# Side-chain swaps in a minibinder against a Leptospira DUF1564 family protein

The target, a DUF1564 family protein from Leptospira: MEEKFVQYLIRKKVLRRIDLRVSSDLSLLWDFAVRKTGDPKFLYSHLLQSYRIRKVGGRLSQWEFRKFARNDSRKRICVDFRDYWESACLAYGHGTSVSGFMNALLELEKDRLSRPSALFGLDRVA

The starting minibinder, 66 residues long: DRLYRFFVRVAKTLRRMLRELRSRSGKSAEEAERIAIIEELLSFIIENARRYFSKDRFREFLERLA

Computed backbone of the complex, before any changes:
Amino acid sequence: MEEKFVQYLIRKKVLRRIDLRVSSDLSLLWDFAVRKTGDPKFLYSHLLQSYRIRKVGGRLSQWEFRKFARNDSRKRICVDFRDYWESACLAYGHGTSVSGFMNALLELEKDRLSRPSALFGLDRVA
Amino acid sequence: DRLYRFFVRVAKTLRRMLRELRSRSGKSAEEAERIAIIEELLSFIIENARRYFSKDRFREFLERLA
């Protein structure tokens, strides 16, 4: 099991692109937040930072992670592989897919990302 | 607790794969690249474990990998 997971991630490091599924009710928020950051990889990094800072691991242990239908969005994005590795480990450690995990973080950050003046914490590493 | 045990299993898997690849002679360039990737992934999971787990759990994590 873990060997297949690791081999999958090794392959993803070479390919460098992922398909992230986003629930239809969150898709516009994702797009709005991407526009504010300029690049999906910065939103991705922000969501992971929110996991660390807001310490939501306990809430995610009982979370009903989303399943994705064909009408849900598919975002083809390039992200920092270190972030993808971290998110994949966290997702599988919580018993869900990367998309399920990232949608949970997006939902938890919904109010902060919706505010026009509050583009904070998005990773603009100097 | 589930996250911690998963991290341990992944780290041990990476270490096993690395030992197996390093034990081969006459490695191709492709095999050398795979070793470098696995080394990098192992460093990432150790860094993440340090970040997400308490000091005591992180020490235990490292001991299990020794």

The site is almost entirely helical. The target offers a hydrophobic surface that includes F5, V6, I10, F81, W85, C89 and L90, bordered by the charged E2, E3, K13, R52, R82 and E86. The binder lays its first and second helices across it.

All structures and binding outcomes here come from a prediction model, not from measurements. Each mutant is built on and compared with the current lead, the best design up to that point.

## I37V

Binder I37, on the second helix, rests against target I10 and K13. Trimming it to valine leaves computed binding about where it was. Valine reaches the same residues, so the extra carbon of isoleucine seems to add little. The starting design remains the current lead.

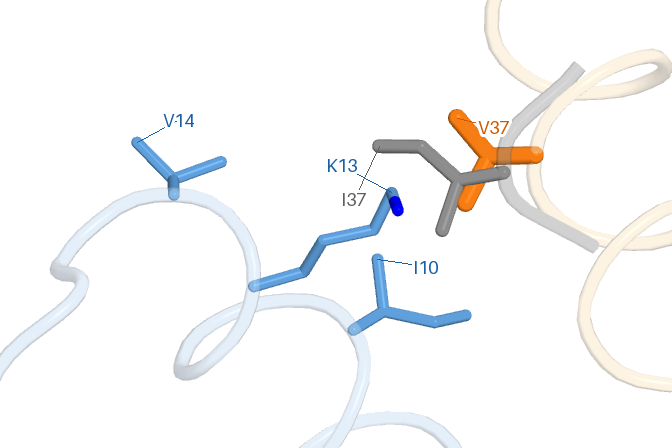
I37V beside target I10, K13 and V14, with the old side chain in gray, the new one in orange and target residues in blue. In every panel, a dashed line is a polar contact in that particular model; the text goes by what most predictions agree on, which may be fewer bonds.

## R34V

A turn earlier on that helix, binder R34 only grazes target Q7 and I10. The modelled interaction is essentially unchanged with valine, and the swap is not kept. V34 has no consistent partner, and binder F7 loses touch with target L90, but neither difference appears to matter much.

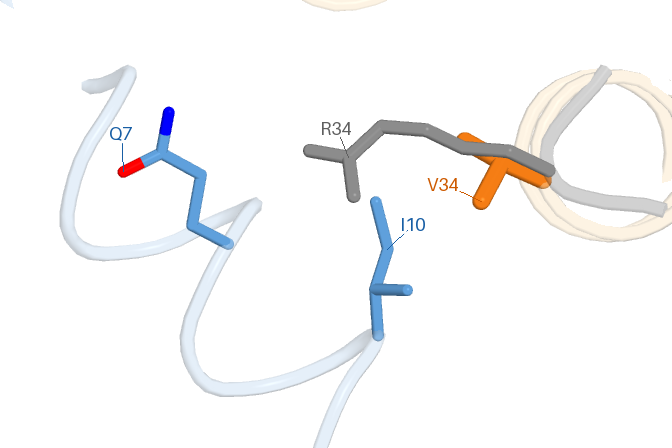
R34V with target Q7 and I10.

## L41K

This mutant puts lysine at binder L41, which meets the rings of target F81 and W85 from the middle of the second helix. Computed binding goes down sharply, and the binder can no longer be placed with confidence. A likely cause is the cost of stripping water from a charged amine to bury it against a hydrophobic surface.

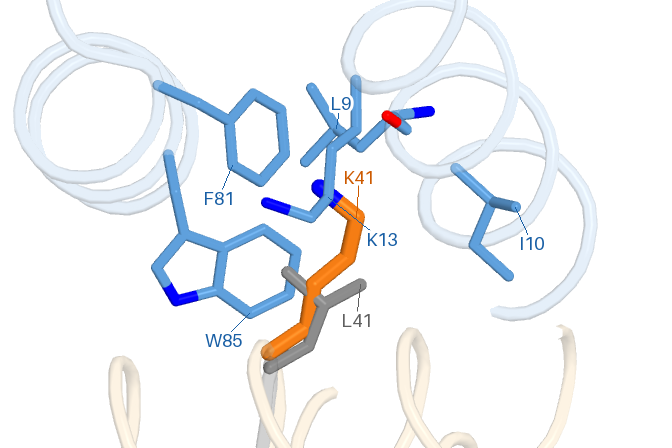
L41K overlaid on the current lead's pose, among target L9, I10, K13, F81 and W85.

## V10M/R51W

Binder V10, on the first helix, touches target F5 and W85. Binder R51, on the second, forms a salt bridge with target E86 while lying against the like-charged target R52. Together, the swaps are predicted to leave the complex about as stable as before, and neither is kept.

M10 contacts target E2, F5 and V6, while W51 stays against R52 without the salt bridge. Nearby contacts reshuffle: target W85, for example, loses binder L14 and gains binder I37. Gains and losses may cancel, though the pair cannot show what either swap does alone.

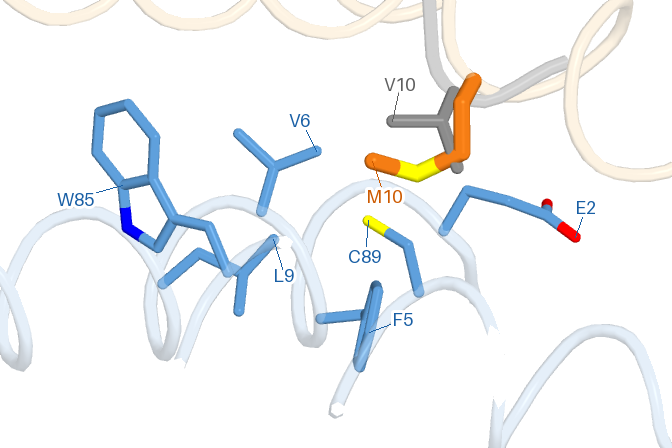
V10M surrounded by target E2, F5, V6, L9, W85 and C89.

## Y52W

Binder Y52, on the second helix, nestles among target Y51, R52, E86 and L90 and hydrogen-bonds to E86. Tryptophan here is predicted to destabilize the complex severely, leaving no reliable pose to inspect. Both residues are aromatic, but the indole is wider and lacks the hydroxyl, so it probably cannot reproduce tyrosine's fit and hydrogen bond.

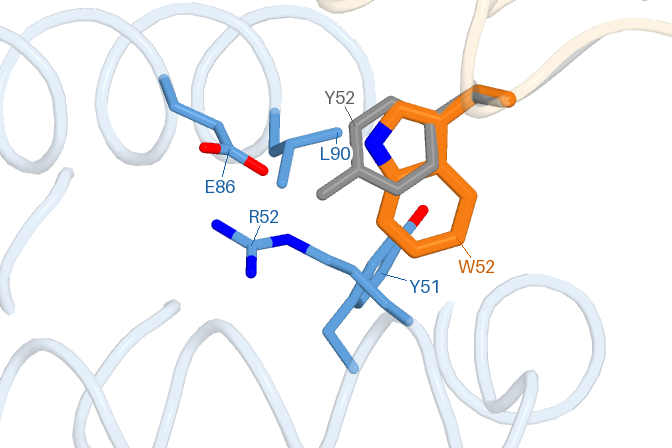
Y52W superimposed on the current lead's pose, with target Y51, R52, E86 and L90.

## L41S

Serine now replaces the binder leucine that leans on target F81 and W85. The modelled interaction gets much weaker, and the docking becomes uncertain. Serine is uncharged, so charge alone cannot explain both this result and the lysine one. The shared problem is plausibly a polar group where the target's rings need nonpolar cover.

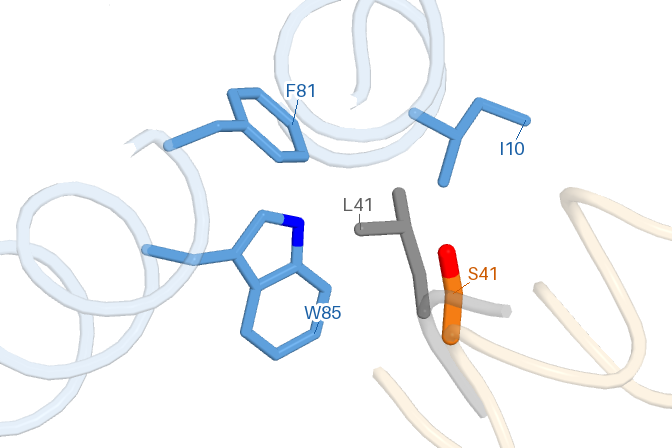
L41S facing target I10, F81 and W85.

## L3E/E40A

Binder L3, early in the first helix, covers target L90 and G93, and binder E40, on the second, pairs with target K13. With both swapped, computed binding falls steeply and no trustworthy pose emerges. Glutamate brings charge to a nonpolar patch, and alanine cannot form the salt bridge. Either or both could be responsible.

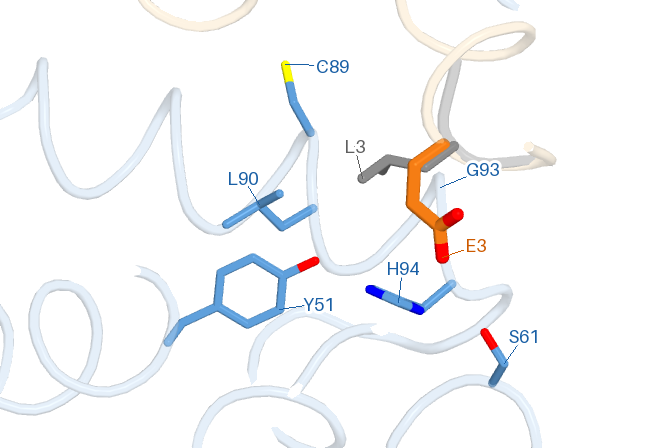
L3E laid onto the current lead's pose, near target Y51, S61, C89, L90, G93 and H94.

## L14F/E40Q

On the first helix, binder L14 sits against target V6 and W85. This mutant enlarges it and also neutralizes binder E40, the partner of target K13. The pair is predicted to destabilize the complex greatly, and the binder's position is left in doubt. The rigid ring may crowd W85, but its effect cannot be separated from the loss of the charge.

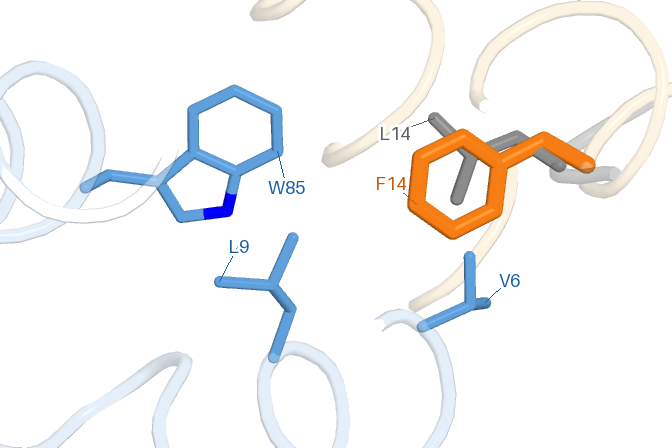
L14F next to target V6, L9 and W85.

## V10H

Histidine takes the place of binder V10, which contacts target F5 and W85. Computed binding goes down by a wide margin, with no dependable arrangement of the chains. The larger methionine was tolerated here alongside R51W, so the ring's polarity or stiffness is a likelier explanation than size alone.

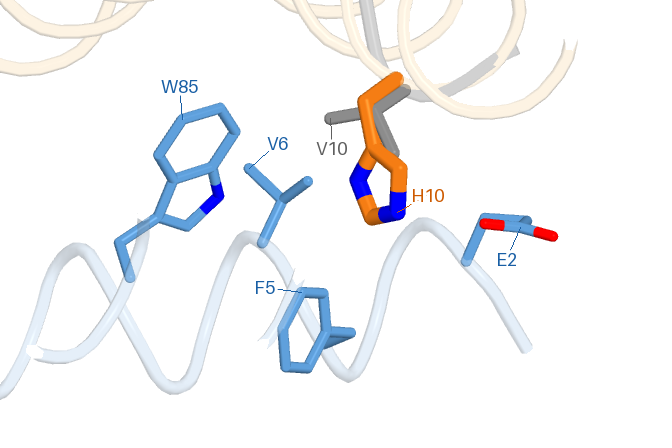
V10H with target E2, F5, V6 and W85.

## F44I/I45A

These swaps shrink neighbors on the binder's second helix: F44, which lies across target F81, R82 and W85, and I45, which also touches W85. The modelled interaction gets weaker, so the pair is dropped.

Both new residues keep their partners, but contacts shift elsewhere. Binder F6, F7 and V10 lose target G93, L90 and W85 respectively, while binder F7, T13 and L41 gain target W85, V6 and L9. Removing this much bulk may let the helices settle into a less favorable fit.

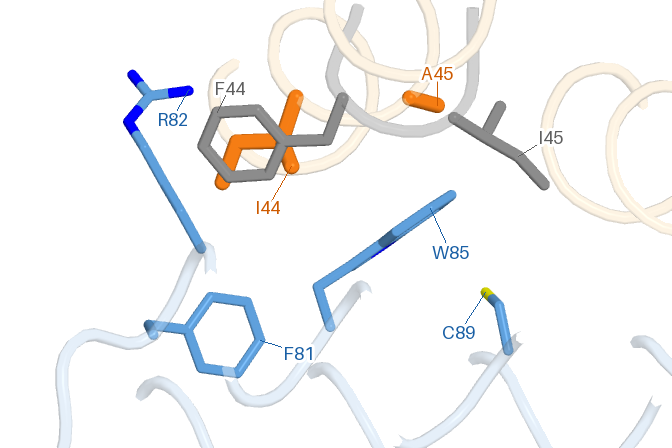
F44I/I45A against target F81, R82, W85 and C89.

## F44M

Here binder F44 changes alone, giving up the ring that meets target F81, R82 and W85. Computed binding holds steady. Methionine reaches the same residues, which suggests that nonpolar contact is enough here and aromaticity is optional. The starting design is still the current lead.

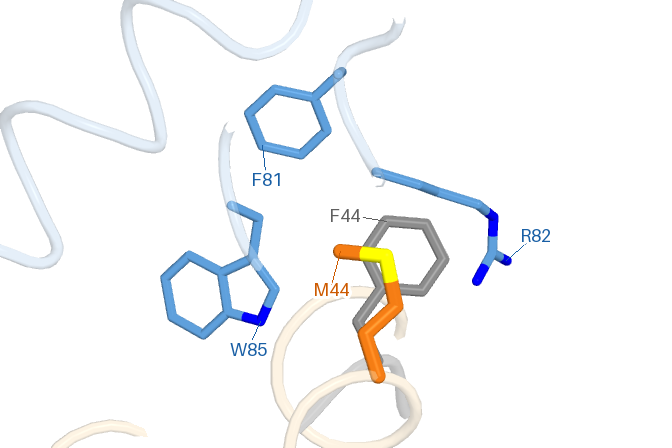
F44M alongside target F81, R82 and W85.

## I37R/Y52R

Arginine replaces both binder I37, next to target I10 and K13, and binder Y52, which contacts target Y51, R52, E86 and L90. The modelled interaction gets far weaker, and the pose is too uncertain to read. Each swap puts a positive charge near one on the target, K13 or R52, and removes a good packing surface. Either site could account for the loss.

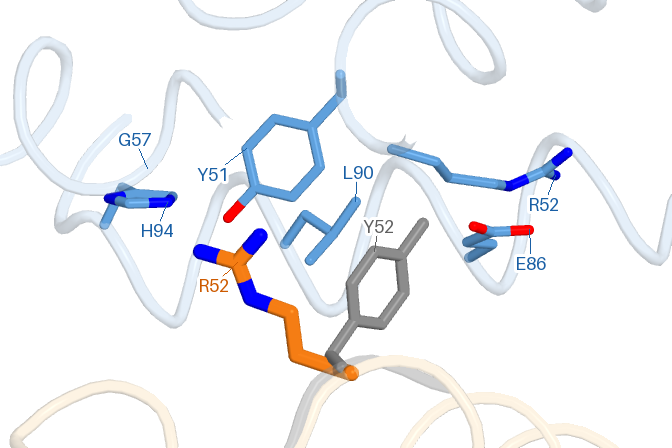
Y52R placed on the current lead's pose, with target Y51, R52, G57, E86, L90 and H94.

## F6H

Binder F6 extends from the first helix to target F5, C89, Y92 and G93. With histidine, computed binding drops heavily and the model finds no convincing placement. Histidine keeps a flat ring but is smaller and more polar, and this largely nonpolar patch probably offers its nitrogens little in exchange for water.

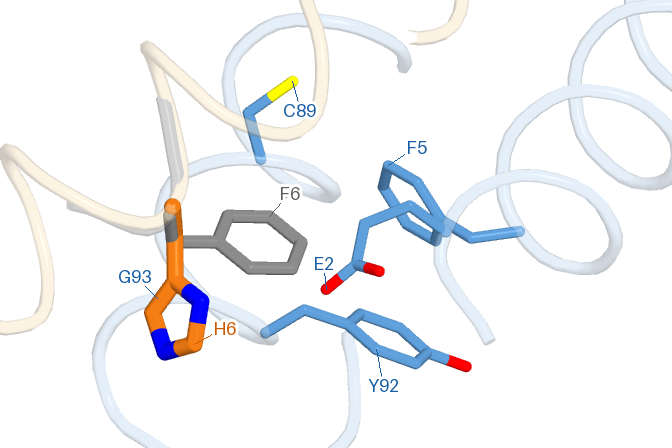
F6H overlaid on the current lead's pose, among target E2, F5, C89, Y92 and G93.

## L14Y

Binder L14, in contact with target V6 and W85, becomes tyrosine. The swap is predicted to destabilize the complex badly, and no well-defined pose remains. With binder E40 intact, this shows that a ring at position 14 can do the damage alone. Limited room beside W85 would fit both this mutant and the earlier one containing phenylalanine.

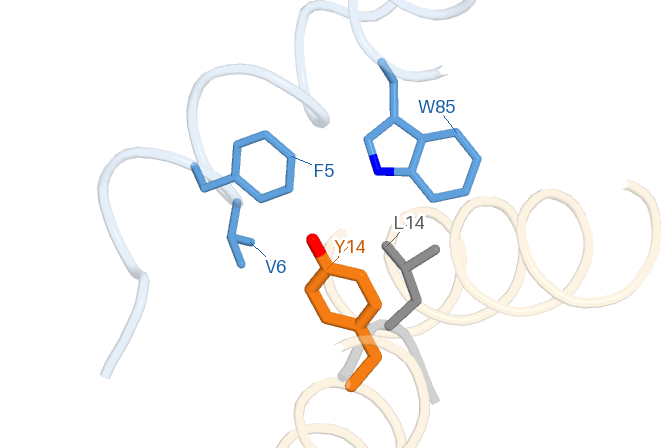
L14Y beside target F5, V6 and W85.

## L41M

Methionine replaces binder L41 opposite target F81 and W85. Computed binding goes up substantially, and this mutant becomes the current lead.

M41 keeps both aromatic partners, also reaches target I10, and makes a backbone hydrogen bond with target W85. Binder F44 meanwhile loses its contact with target F81. Methionine is hydrophobic like leucine but longer and unbranched, which probably lets it fit more closely between the target's helices. Lysine is also long and flexible, so reach seems useful only when the side chain is nonpolar.

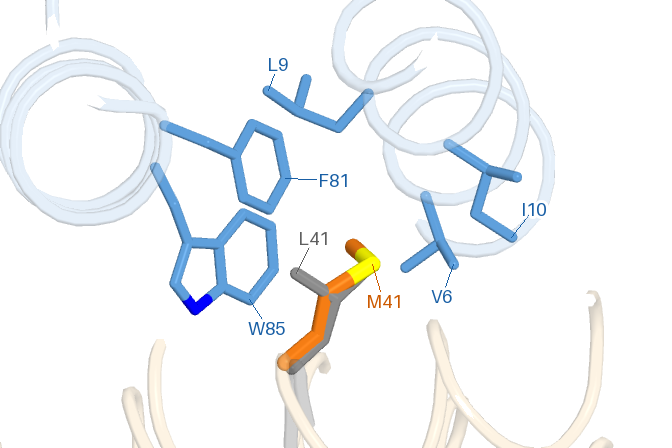
L41M amid target V6, L9, I10, F81 and W85.

## E33M/F44I

In the lead carrying M41, binder E33 on the second helix has no regular target contact, and binder F44 touches target R82 and W85. Swapping both is predicted to stabilize the complex, and both are carried forward into the current lead.

M33 also stays clear of the target, and I44 keeps the same partners. Binder R51 no longer sits close to the like-charged target R82, which may ease repulsion, but neither swap can be credited alone. F44I fared worse when paired with I45A; the difference could lie in that alanine or in the presence of M41 or M33.

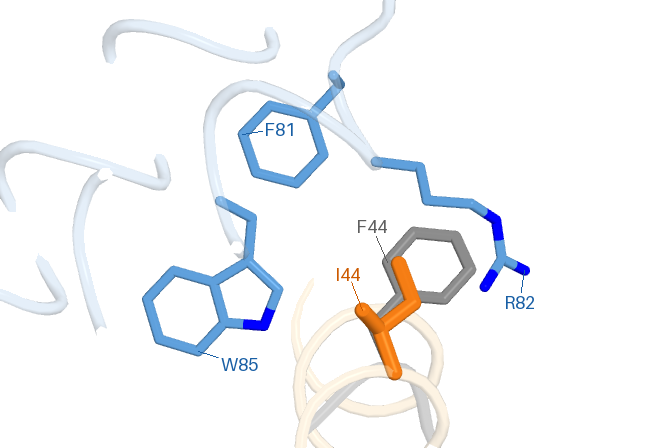
F44I with target F81, R82 and W85.

## S25G/I45L

Binder S25 lies in a loop without a lasting target contact, while binder I45 rests on target W85. The modelled interaction is about as strong after these swaps, so the current lead stands. G25 remains off the interface, and L45 touches target C89 as well as W85. An added contact evidently need not raise computed binding, although a more flexible loop could be masking a gain.

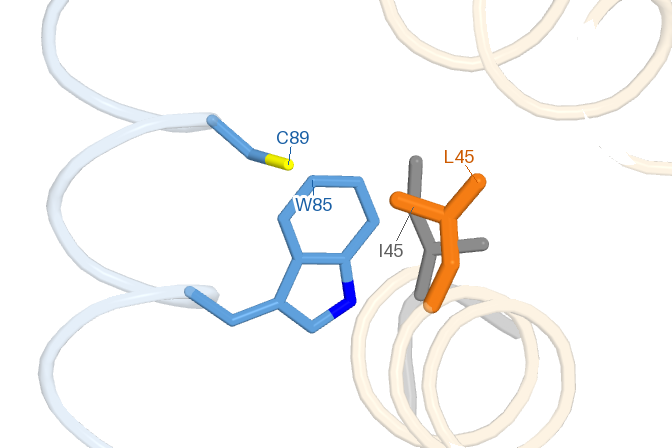
I45L near target W85 and C89.

## R2Q

At the start of the first helix, binder R2 only brushes target G93, H94 and G95. Computed binding goes down with glutamine, and the arginine stays. Q2 retains just a faint contact with G93. Such marginal contacts do not really explain the drop; the lost positive charge may matter at longer range or within the binder.

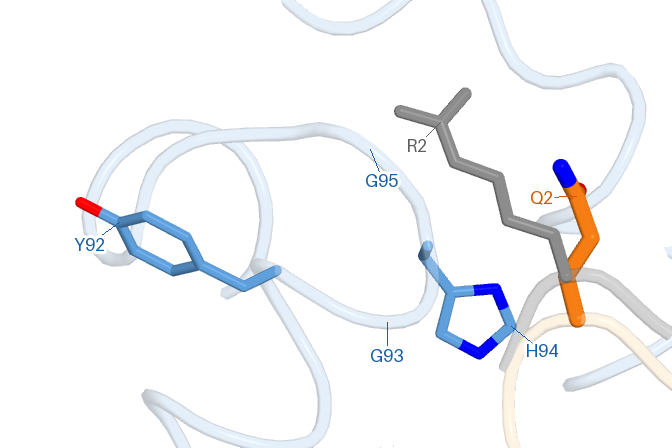
R2Q by target Y92, G93, H94 and G95.

## The final design: E33M/L41M/F44I

The best design overall: DRLYRFFVRVAKTLRRMLRELRSRSGKSAEEAMRIAIIEEMLSIIIENARRYFSKDRFREFLERLA

Its computed binding is far above that of the starting design, and its interface is predicted with confidence. Most original contacts persist. The final model also shows binder R34 hydrogen-bonding to target Q7, binder E47 forming a salt bridge with target R82, and binder Y52 reaching target K55.

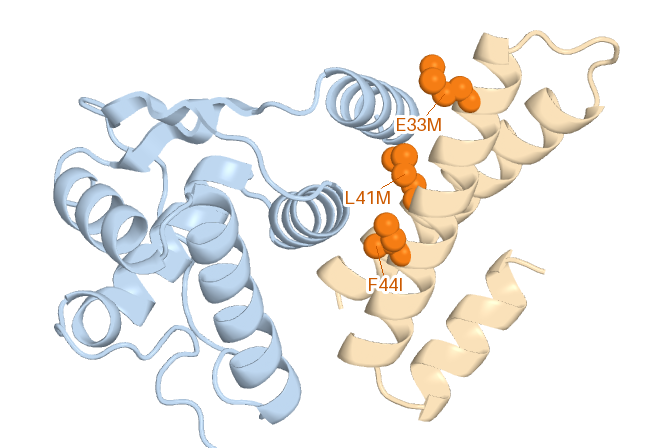
The final complex, with the target in pale blue, the binder in pale orange and the side chains changed by E33M/L41M/F44I as orange spheres.

## What this target wants from a binder

The predictions favor nonpolar, non-aromatic side chains around target W85. Binder position 41 is the clearest case: methionine, spanning target I10, F81 and W85, does much better than leucine, while lysine and serine do much worse. On the first helix, they favor leucine over a ring at 14, valine or possibly methionine over histidine at 10, and phenylalanine over histidine at 6. Near target E86 and L90, binder position 52 is best left as tyrosine.

Other binder positions look more forgiving. Position 37 accepts isoleucine or valine, and 44 accepts phenylalanine, methionine or, in the final combination, isoleucine. Isoleucine or leucine serves at 45, but shrinking 44 and 45 together is disfavored.

Around the rim, the best model pairs binder R9, R16, E40, E47 and R51 with target E2, E3, K13, R82 and E86 respectively, though no mutant isolates any of these bridges. The predictions also favor keeping binder R2 and, on the evidence of double swaps only, L3 and E40. Above all, they argue against polar or charged groups on the hydrophobic face and against bulkier rings at binder positions 14 and 52.